# Side-chain replacements in an antibody Fv against thioredoxin

The target was thiol reductase thioredoxin from Alteribacter.

Target sequence: MIKQNRRTVVFVHTAMCGTCRLAERFLTIVEPMFENVTVVKADISFFPALAGEHKIESVPCVLYFIDGNRVDRQYAVHSVSYLYDTFSRFTTAKEDHT

Starting Fv, numbered sequentially along each chain: VH: QVQLQQPGAELVKPGASVKLSCKASGYNFAYSFMHWVKQRPGHGLEWIGEILPHRGLTNYNEKIQKKATLTADKSSSTAFMQLSSLTSEDSAVYYCARDDELLRLDVWGAGTTVTVSS VL: DILLTQSPAILSVSPGERVSFSCRASQSIESSLHWYQQRTNGSPRLLIKYASTLESGIPSRFSGSGSGTDFTLSINSVESEDIANYYCQQVFSTPLTFGSGTKLEIK

Predicted structure:
Amino acid sequence: MIKQNRRTVVFVHTAMCGTCRLAERFLTIVEPMFENVTVVKADISFFPALAGEHKIESVPCVLYFIDGNRVDRQYAVHSVSYLYDTFSRFTTAKEDHT
Amino acid sequence: QVQLQQPGAELVKPGASVKLSCKASGYNFAYSFMHWVKQRPGHGLEWIGEILPHRGLTNYNEKIQKKATLTADKSSSTAFMQLSSLTSEDSAVYYCARDDELLRLDVWGAGTTVTVSS
Amino acid sequence: DILLTQSPAILSVSPGERVSFSCRASQSIESSLHWYQQRTNGSPRLLIKYASTLESGIPSRFSGSGSGTDFTLSINSVESEDIANYYCQQVFSTPLTFGSGTKLEIK
């Protein structure tokens, strides 16, 4: 999945997590504003290797991949505006390379 | 100046359907979840579900019998709830309420009183 | 589903008294609890968000506390305009649920 998409966002969560629910809502609002981004969800209890591989110390955690390479990791998902700004930078990073 | 306008009352017969409206103004209707809440006389508040108008994405209260279908019209900034197969247990006040992104219902409509009577 | 138990069903106090409303969750909801006021024939009104944060425009005599399973709404000096039903709501998981309410009466 991750290696098949140019820009992939992985939302790492678990059940019984109030802040994960908020982060999921923010992502639900923001994702459709960006056509070139795929958001996938990963329950950390089913993917424990992901925590070690990317040094995930808490949930919610949002991982950002370009061509299968992680370029960012965020724990503080404060608002729709915060994610919108992050997605904007994430989707324009390659366009700014000359 | 955020406002949610609901009609005051609807009288319907058992077995029929009714479509309740909630007209929003003063905020970005498409990108805020709209919630619907039921209140029967002498009872508390019961969450029915929510809709994100931009994509028509809905989440319903799975614990109760499904009576409601939520829709939204972005061009008129109006959310709708259709209640089907009405019985006397569906007689209640139905509120729409805006979500402020943080799962806080900060603005409520005045409610529509639905009376199911033969 | 997360059950919210509000107690007592009715609080009857004199003007100027301090009053507290109890809300208990059937499992930990962290601080994902809101408080609403509903006057007779009125719509619900958000008072306290996320257990302890006062909503803008709400009088400072209202306060909230608690986390986990036990939550309290307090009015430090009750006024006649505070006659209403008070509901807690959890937003930790779906379905979102409300408590059964506590009615505040003035003697």

The structures and binding effects described here, however plausible, were computed and not measured.

## Trial 1: VL Leu96→Asp

Compared with the starting design, VL Leu96→Asp was predicted to bind far better. In CDR-L3, leucine had only grazed target Arg21, whereas aspartate formed a salt bridge with it. VL Glu30 also gained a hydrogen bond to the backbone of target Gly18, and the VL Val91 backbone gained one to Arg21. Giving the arginine a charged partner probably helped settle the surrounding loops. This variant became the current lead.

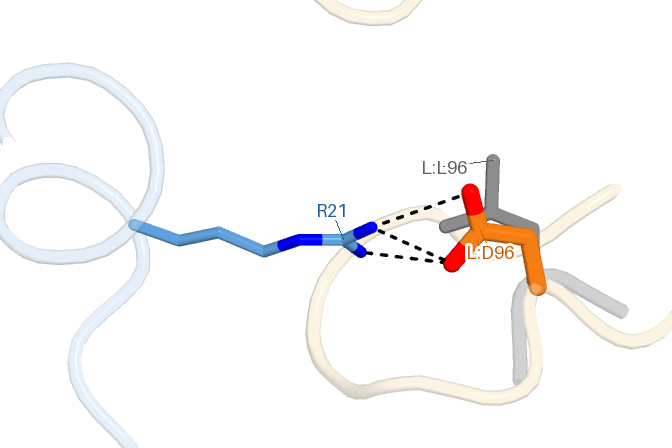
VL Leu96→Asp beside target Arg21, with the old side chain in gray, the new one in orange and target residues in blue. The close-ups each come from a single predicted structure, whose polar contacts are dashed; the discussion ignores those that don't recur across predictions.

## Trial 2: VH Phe33→Ser

The short version for VH Phe33→Ser was a prediction of much weaker binding than the current lead. The CDR-H1 phenylalanine had rested against target Arg25, Thr28 and Ile29, all on one helix. With serine, no reliable placement of the Fv emerged. A small polar side chain presumably could not replace the ring's broad nonpolar surface, and Phe33 stayed.

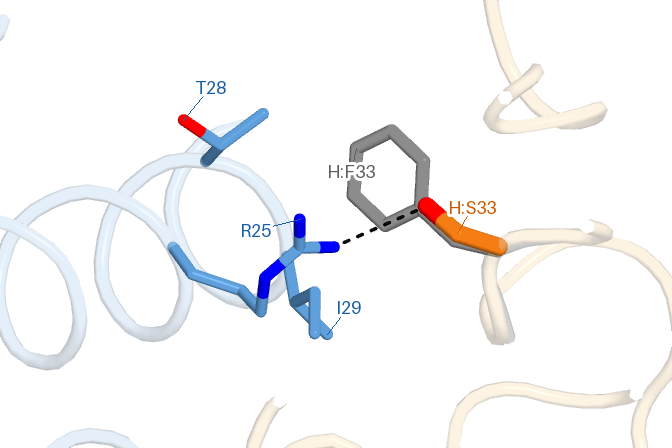
VH Phe33→Ser with target Arg25, Thr28 and Ile29.

## Trial 3: VL Ser32→Lys

When VL Ser32→Lys was tried, modelled binding dropped below that of the current lead. The CDR-L1 serine had lightly touched target Gly18, and lysine merely brushed Gly18 and Thr19. Meanwhile, VL Phe92 lost its packing against target Met16 and Cys17. A positive charge may have been unwelcome in the region of target Arg21, and the replacement was discarded.

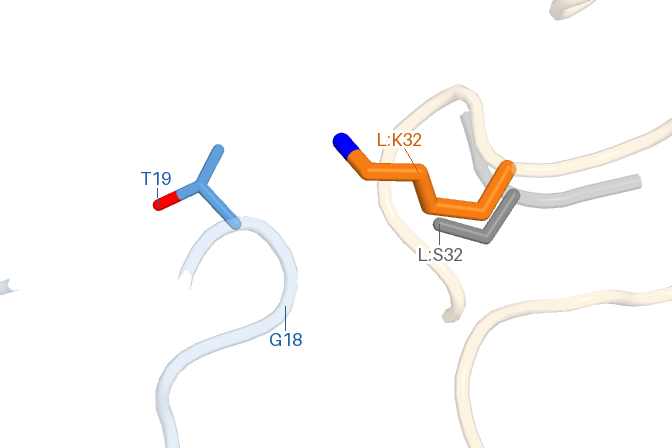
VL Ser32→Lys with target Gly18 and Thr19.

## Trial 4: VL Ser93→Gln

Taken alone, VL Ser93→Gln was expected to bind about as tightly as the current lead. Both side chains made only glancing contact with target Met16 and Arg21. This CDR-L3 position appeared to lie at the rim of the interface, where a longer polar group found nothing further to hold. Serine was retained.

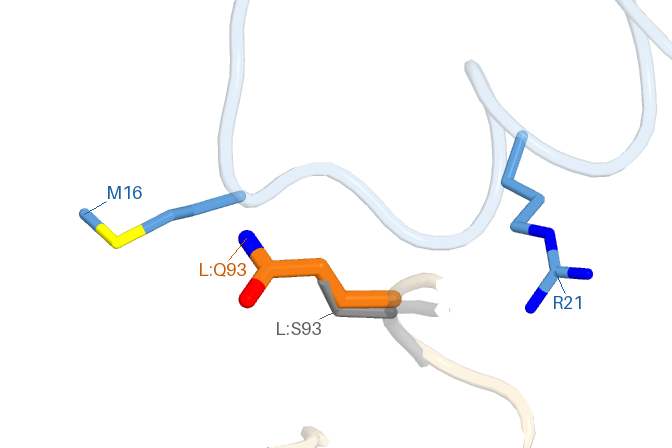
VL Ser93→Gln with target Met16 and Arg21.

## Trial 5: VL Tyr50→Trp

The predictions made VL Tyr50→Trp a loss for binding against the current lead. In CDR-L2, tyrosine had scarcely reached target Leu22, while tryptophan packed against it. The contacts did not explain the decline, a reminder that closer packing need not improve a design. Tyr50 stayed.

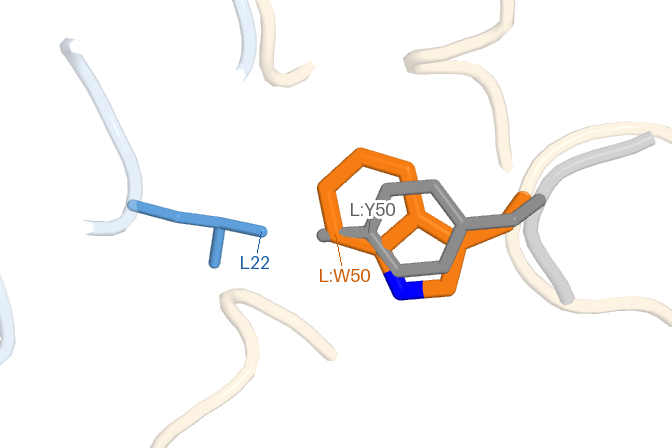
VL Tyr50→Trp with target Leu22.

## Trial 6: VH Tyr31→Arg, Arg55→Pro and Leu103→Glu

Set against the current lead, VH Tyr31→Arg, Arg55→Pro and Leu103→Glu together gave far worse predicted binding. The Fv also adopted a different pose. VH Tyr31 had packed on target Met33, but the new arginine lay against target Ser81 and Tyr82, hydrogen-bonding to Ser81 and forming a salt bridge with target Asp85. VH position 55 moved from target Pro32 to Tyr84.

VH Leu103 had spanned target Arg21, Leu22 and Arg25, whereas glutamate engaged only Arg25, through packing and a salt bridge. The new charge pairs apparently did not compensate for leaving the original arrangement. No single replacement could be blamed, and none was kept.

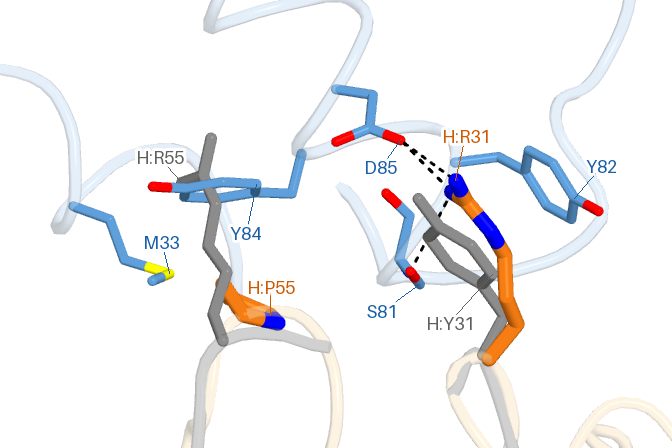
VH Tyr31→Arg and Arg55→Pro, with the old binder laid onto the new pose, alongside target Met33, Ser81, Tyr82, Tyr84 and Asp85.

## Trial 7: VH Asp99→Tyr

For VH Asp99→Tyr, the forecast was much weaker binding than the current lead. The CDR-H3 aspartate had formed a salt bridge with target Arg25, which tyrosine hardly touched. VH Phe33 also lost its packing on target Thr28, and VH Leu102 lost its packing on target Phe26. The bulky, neutral ring probably both removed a charge partner and disturbed its neighbours. Asp99 was retained.

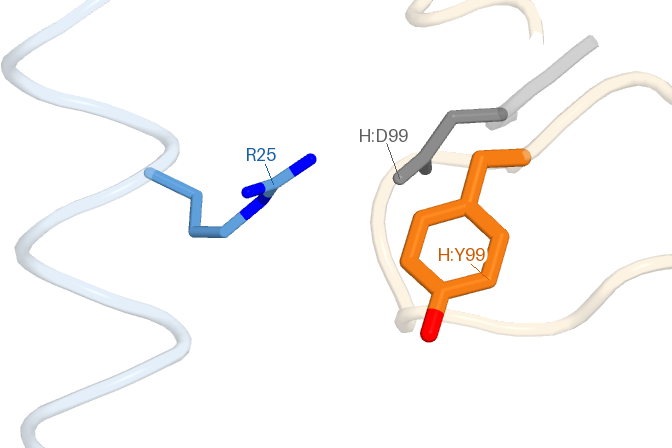
VH Asp99→Tyr with target Arg25.

## Trial 8: VH Leu102→Phe

With VH Leu102→Phe, computed binding rose above that of the current lead. The CDR-H3 leucine had packed on target Phe26 alone, while phenylalanine also reached target Leu22 and Ser79. Next door, VH Glu101 gained a hydrogen bond to the backbone of target Val80. The larger ring seemed to fill this mostly nonpolar patch more completely. Phe102 joined VL Asp96 in the current lead.

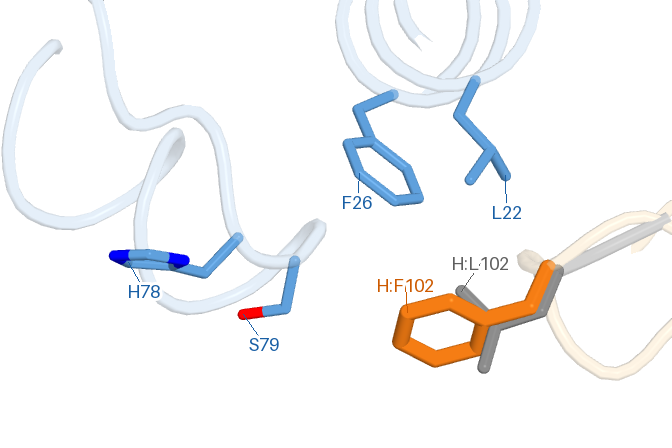
VH Leu102→Phe with target Leu22, Phe26, His78 and Ser79.

## Trial 9: VH Phe33→Pro, VH Leu52→Val and VL Tyr50→His

As a set, VH Phe33→Pro, VH Leu52→Val and VL Tyr50→His were expected to bind far less tightly than the current lead. Proline kept contact with target Arg25 and Ile29 but lost Thr28. VH Leu52, in CDR-H2, had also packed on Thr28, and valine only skimmed Ile29.

VL Tyr50 packed on target Leu22 in the current lead, but histidine made no consistent contact, and VH Phe102 lost Leu22 as well. Shrinking several side chains at once likely thinned the cover over the helix, although their separate effects were unresolved. The set was dropped.

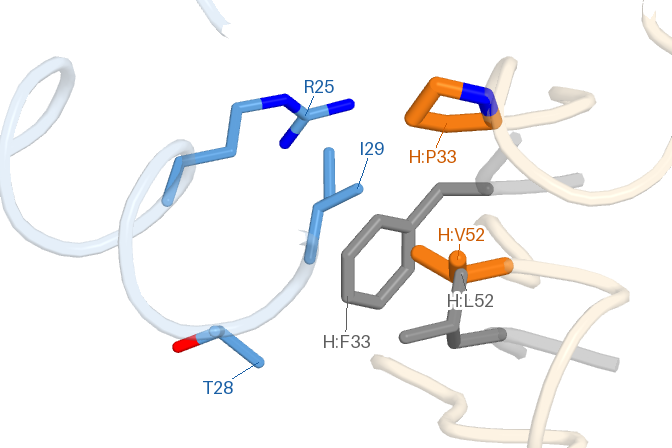
VH Phe33→Pro and Leu52→Val with target Arg25, Thr28 and Ile29.

## Trial 10: VH Tyr31→Phe, VH Arg55→Phe and VL Phe92→Tyr

Combining VH Tyr31→Phe, VH Arg55→Phe and VL Phe92→Tyr amounted to a large predicted loss against the current lead. The new VH phenylalanines kept their predecessors' contacts, position 31 with target Met33 and position 55 with target Pro32. VL Tyr92 preserved the packing on target Met16, Cys17 and Gly18 and added hydrogen bonds to the backbone of Met16 and Cys17. VH His54 slipped off Pro32, but that hardly explained so large a decline. None of these replacements was carried forward.

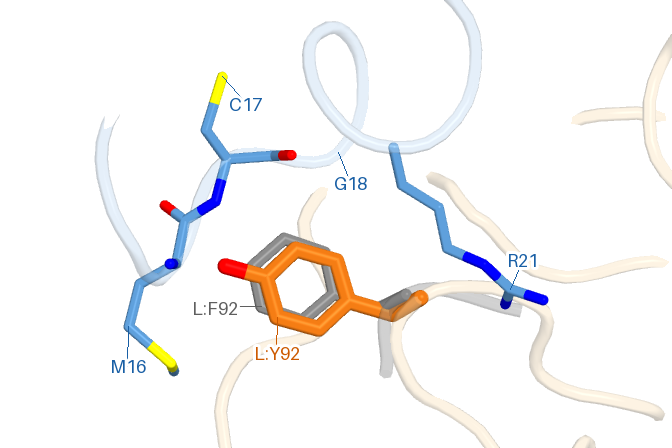
VL Phe92→Tyr with target Met16, Cys17, Gly18 and Arg21.

## Trial 11: VH Phe102→Leu, VL Val91→Asn and VL Asp96→Leu

Relative to the current lead, VH Phe102→Leu, VL Val91→Asn and VL Asp96→Leu came out far worse in predicted binding. The variant had no dependable pose. Previously, VH Phe102 had packed on target Leu22, Phe26 and Ser79, while the VL Val91 backbone and VL Asp96 had held target Arg21. Undoing both earlier gains was a plausible cause, though the asparagine's own effect remained unknown. The current lead stood.

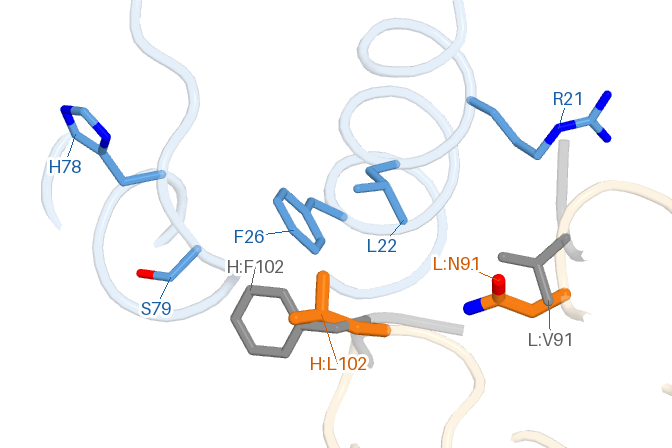
VH Phe102→Leu and VL Val91→Asn with target Arg21, Leu22, Phe26, His78 and Ser79.

## Trial 12: VH His54→Ile, Arg55→Asn and Leu103→Trp

In brief, VH His54→Ile, Arg55→Asn and Leu103→Trp were predicted to bind better than the current lead. In CDR-H2, isoleucine kept the histidine's packing on target Pro32, while asparagine touched that residue more lightly than arginine had. In CDR-H3, tryptophan retained the leucine's packing on target Arg21 and Arg25, gave up Leu22, and added a hydrogen bond to the Arg21 backbone.

VH Leu52 also gained packing on target Ile29, and VL Thr94 gained a hydrogen bond to Arg21. An indole can lie along arginine side chains while donating a hydrogen bond, which may have helped, but the credit belonged to the set. All three replacements entered the current lead.

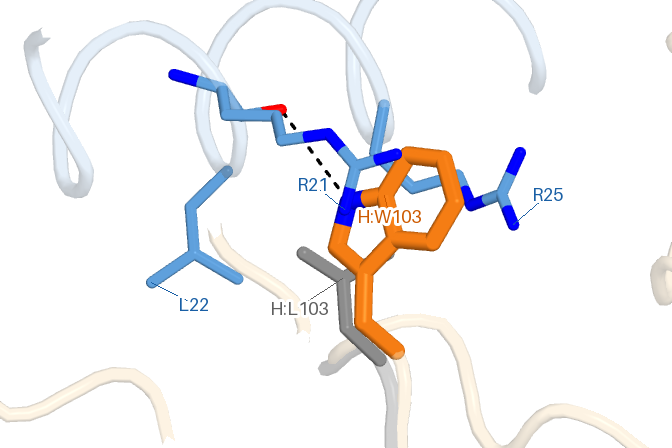
VH Leu103→Trp with target Arg21, Leu22 and Arg25.

## Trial 13: VL Ser32→Phe

On trying VL Ser32→Phe, modelled binding held about level with the current lead. Serine had just grazed target Gly18, whereas phenylalanine packed on Gly18 and Leu22. There appeared to be room for a large neutral group, though the added contact brought no clear benefit. Serine stayed.

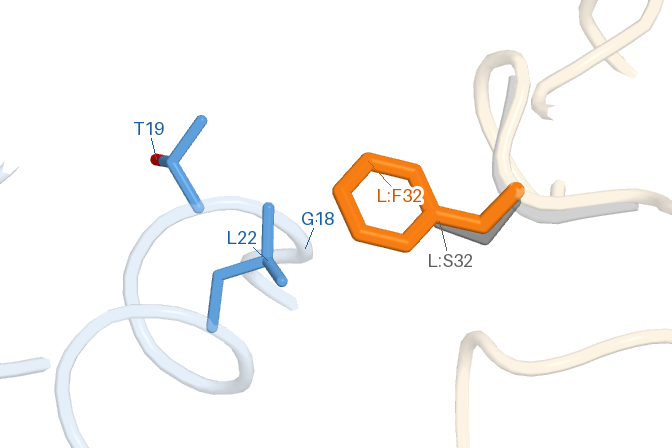
VL Ser32→Phe with target Gly18, Thr19 and Leu22.

## Trial 14: VH Asp100→Val

By itself, VH Asp100→Val was expected to bind far less tightly than the current lead. The aspartate had no steady contact with the target, yet the valine variant could not be placed with confidence. Direct contacts therefore offered no explanation. Aspartate might have supported the shape of CDR-H3 or complemented the target's positive charges from a distance, and it was retained.

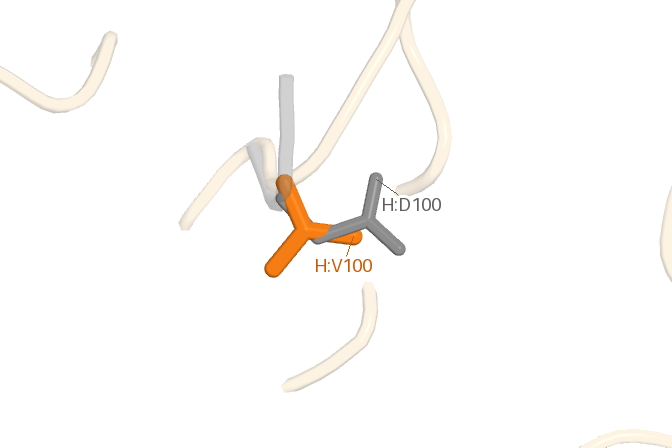
VH Asp100→Val, with the variant laid onto the earlier design's pose and no target residue close enough to be drawn.

## Trial 15: VL Phe92→Tyr

In the predictions, VL Phe92→Tyr was a non-event for binding compared with the current lead. Tyrosine kept the packing on target Met16 and Gly18, lost it on Cys17, and hydrogen-bonded to the backbone of Met16 and Cys17. Those bonds may only have repaid the cost of taking a hydroxyl out of water. The result suggested that the decline in trial 10 involved the VH replacements, although the background design had since changed. Phe92 stayed.

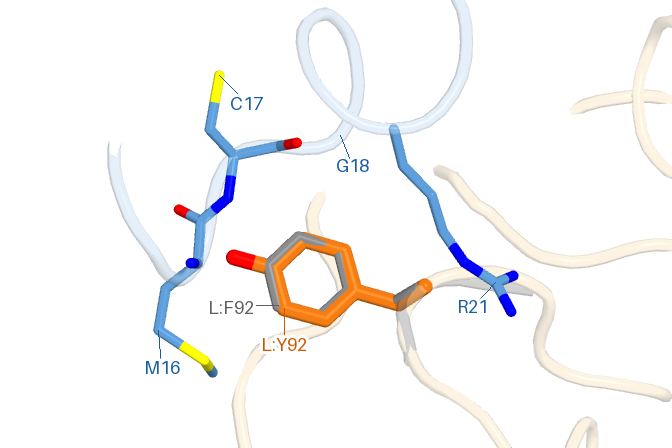
VL Phe92→Tyr with target Met16, Cys17, Gly18 and Arg21.

## Trial 16: VL Ser32→Arg

Compared with the current lead, VL Ser32→Arg gave far worse computed binding. Arginine packed on target Gly18 and Leu22, where serine had only brushed Gly18. However, VL Glu30 lost its hydrogen bond to the Gly18 backbone, and VL Tyr50 lost its packing on Leu22. Since phenylalanine had been tolerated here and lysine had not, positive charge seemed a likelier problem than size alone. The replacement was discarded.

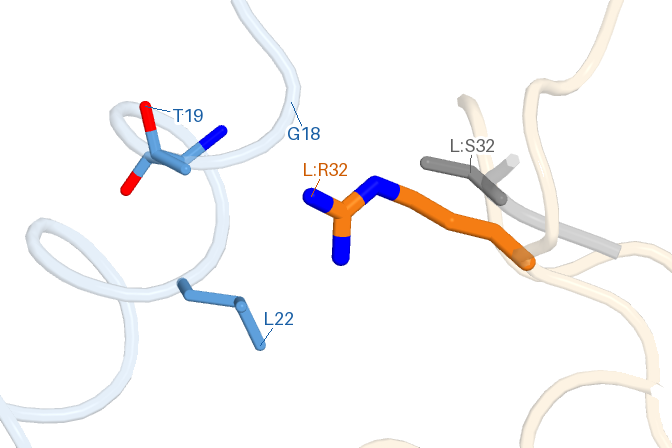
VL Ser32→Arg with target Gly18, Thr19 and Leu22.

## Trial 17: VH Asn55→Arg, VH Asp100→Val and VL Thr94→Asp

The prediction for VH Asn55→Arg, VH Asp100→Val and VL Thr94→Asp was much weaker binding than the current lead. Where asparagine had skimmed target Pro32, arginine packed on Thr28 and Pro32, hydrogen-bonded to the Thr28 backbone and formed a salt bridge with target Glu31. VH Val100 grazed target Ile29. VL position 94 exchanged its hydrogen bond to target Arg21 for a salt bridge, and VH Trp103 gained packing on target Leu22.

Against this, VH Phe33 lost Thr28, VL Glu30 lost its bond to target Gly18, and VL Tyr50 lost Leu22. Valine at VH position 100 had been very damaging alone, so it was the leading suspect. The set was not kept.

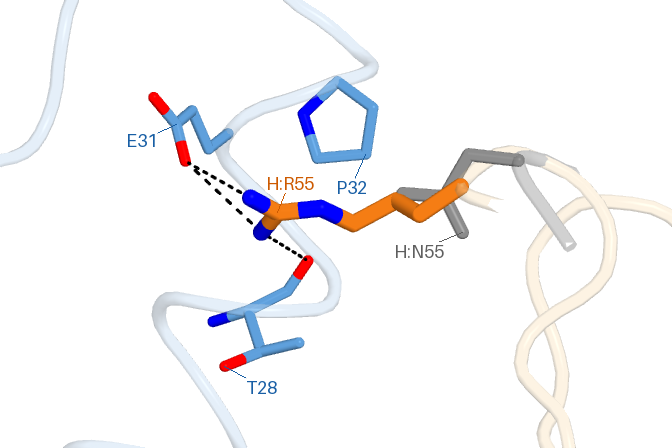
VH Asn55→Arg with target Thr28, Glu31 and Pro32.

## The resulting design

The best design was the one from trial 12, carrying VL Leu96→Asp and VH His54→Ile, Arg55→Asn, Leu102→Phe and Leu103→Trp. It was predicted to bind far better than the starting Fv, with a confidently modelled interface.

Final sequences: VH: QVQLQQPGAELVKPGASVKLSCKASGYNFAYSFMHWVKQRPGHGLEWIGEILPINGLTNYNEKIQKKATLTADKSSSTAFMQLSSLTSEDSAVYYCARDDEFWRLDVWGAGTTVTVSS VL: DILLTQSPAILSVSPGERVSFSCRASQSIESSLHWYQQRTNGSPRLLIKYASTLESGIPSRFSGSGSGTDFTLSINSVESEDIANYYCQQVFSTPDTFGSGTKLEIK

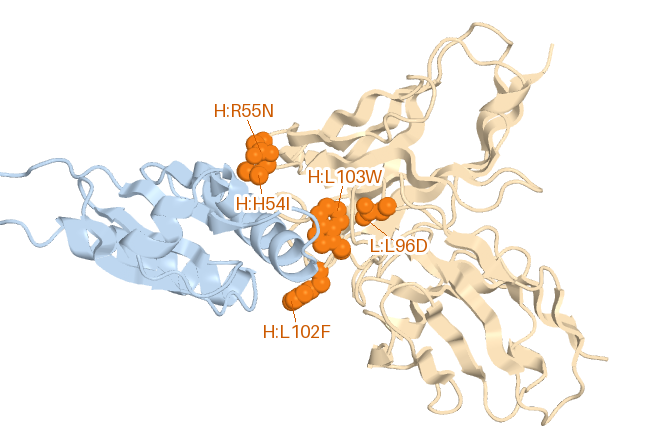
The whole final complex, with the target in pale blue, the binder in pale orange and side chains that differ from the start as orange spheres.

## What this target wants from a binder

The predictions favored acidic partners for the target's Arg21 and Arg25. VL Asp96 paired with Arg21, supported by hydrogen bonds from VL Thr94 and the VL Val91 backbone, while VH Asp99 and Glu50 paired with Arg25. VH Trp103 lay against both arginines, though its benefit was seen only alongside VH Ile54 and Asn55.

Around these charges, the models favored well-fitted nonpolar cover: VH Phe33 and Leu52 over target Thr28 and Ile29, VH Phe102 over Leu22 and Phe26, and VL Tyr50 on Leu22. At one edge, VH Ile54 and Tyr31 covered the target's Pro32 and Met33 region. At the other, either phenylalanine or tyrosine at VL position 92 suited the target's Met16 loop.

The predictions disfavored shrinking VH Phe33, enlarging VL Tyr50 to tryptophan, placing a positive charge at VL position 32, and exchanging VH Asp99 or Asp100 for the uncharged residues tried, even though Asp100 had no steady target contact. Added contacts were no guarantee of a predicted gain, especially when established ones were lost nearby.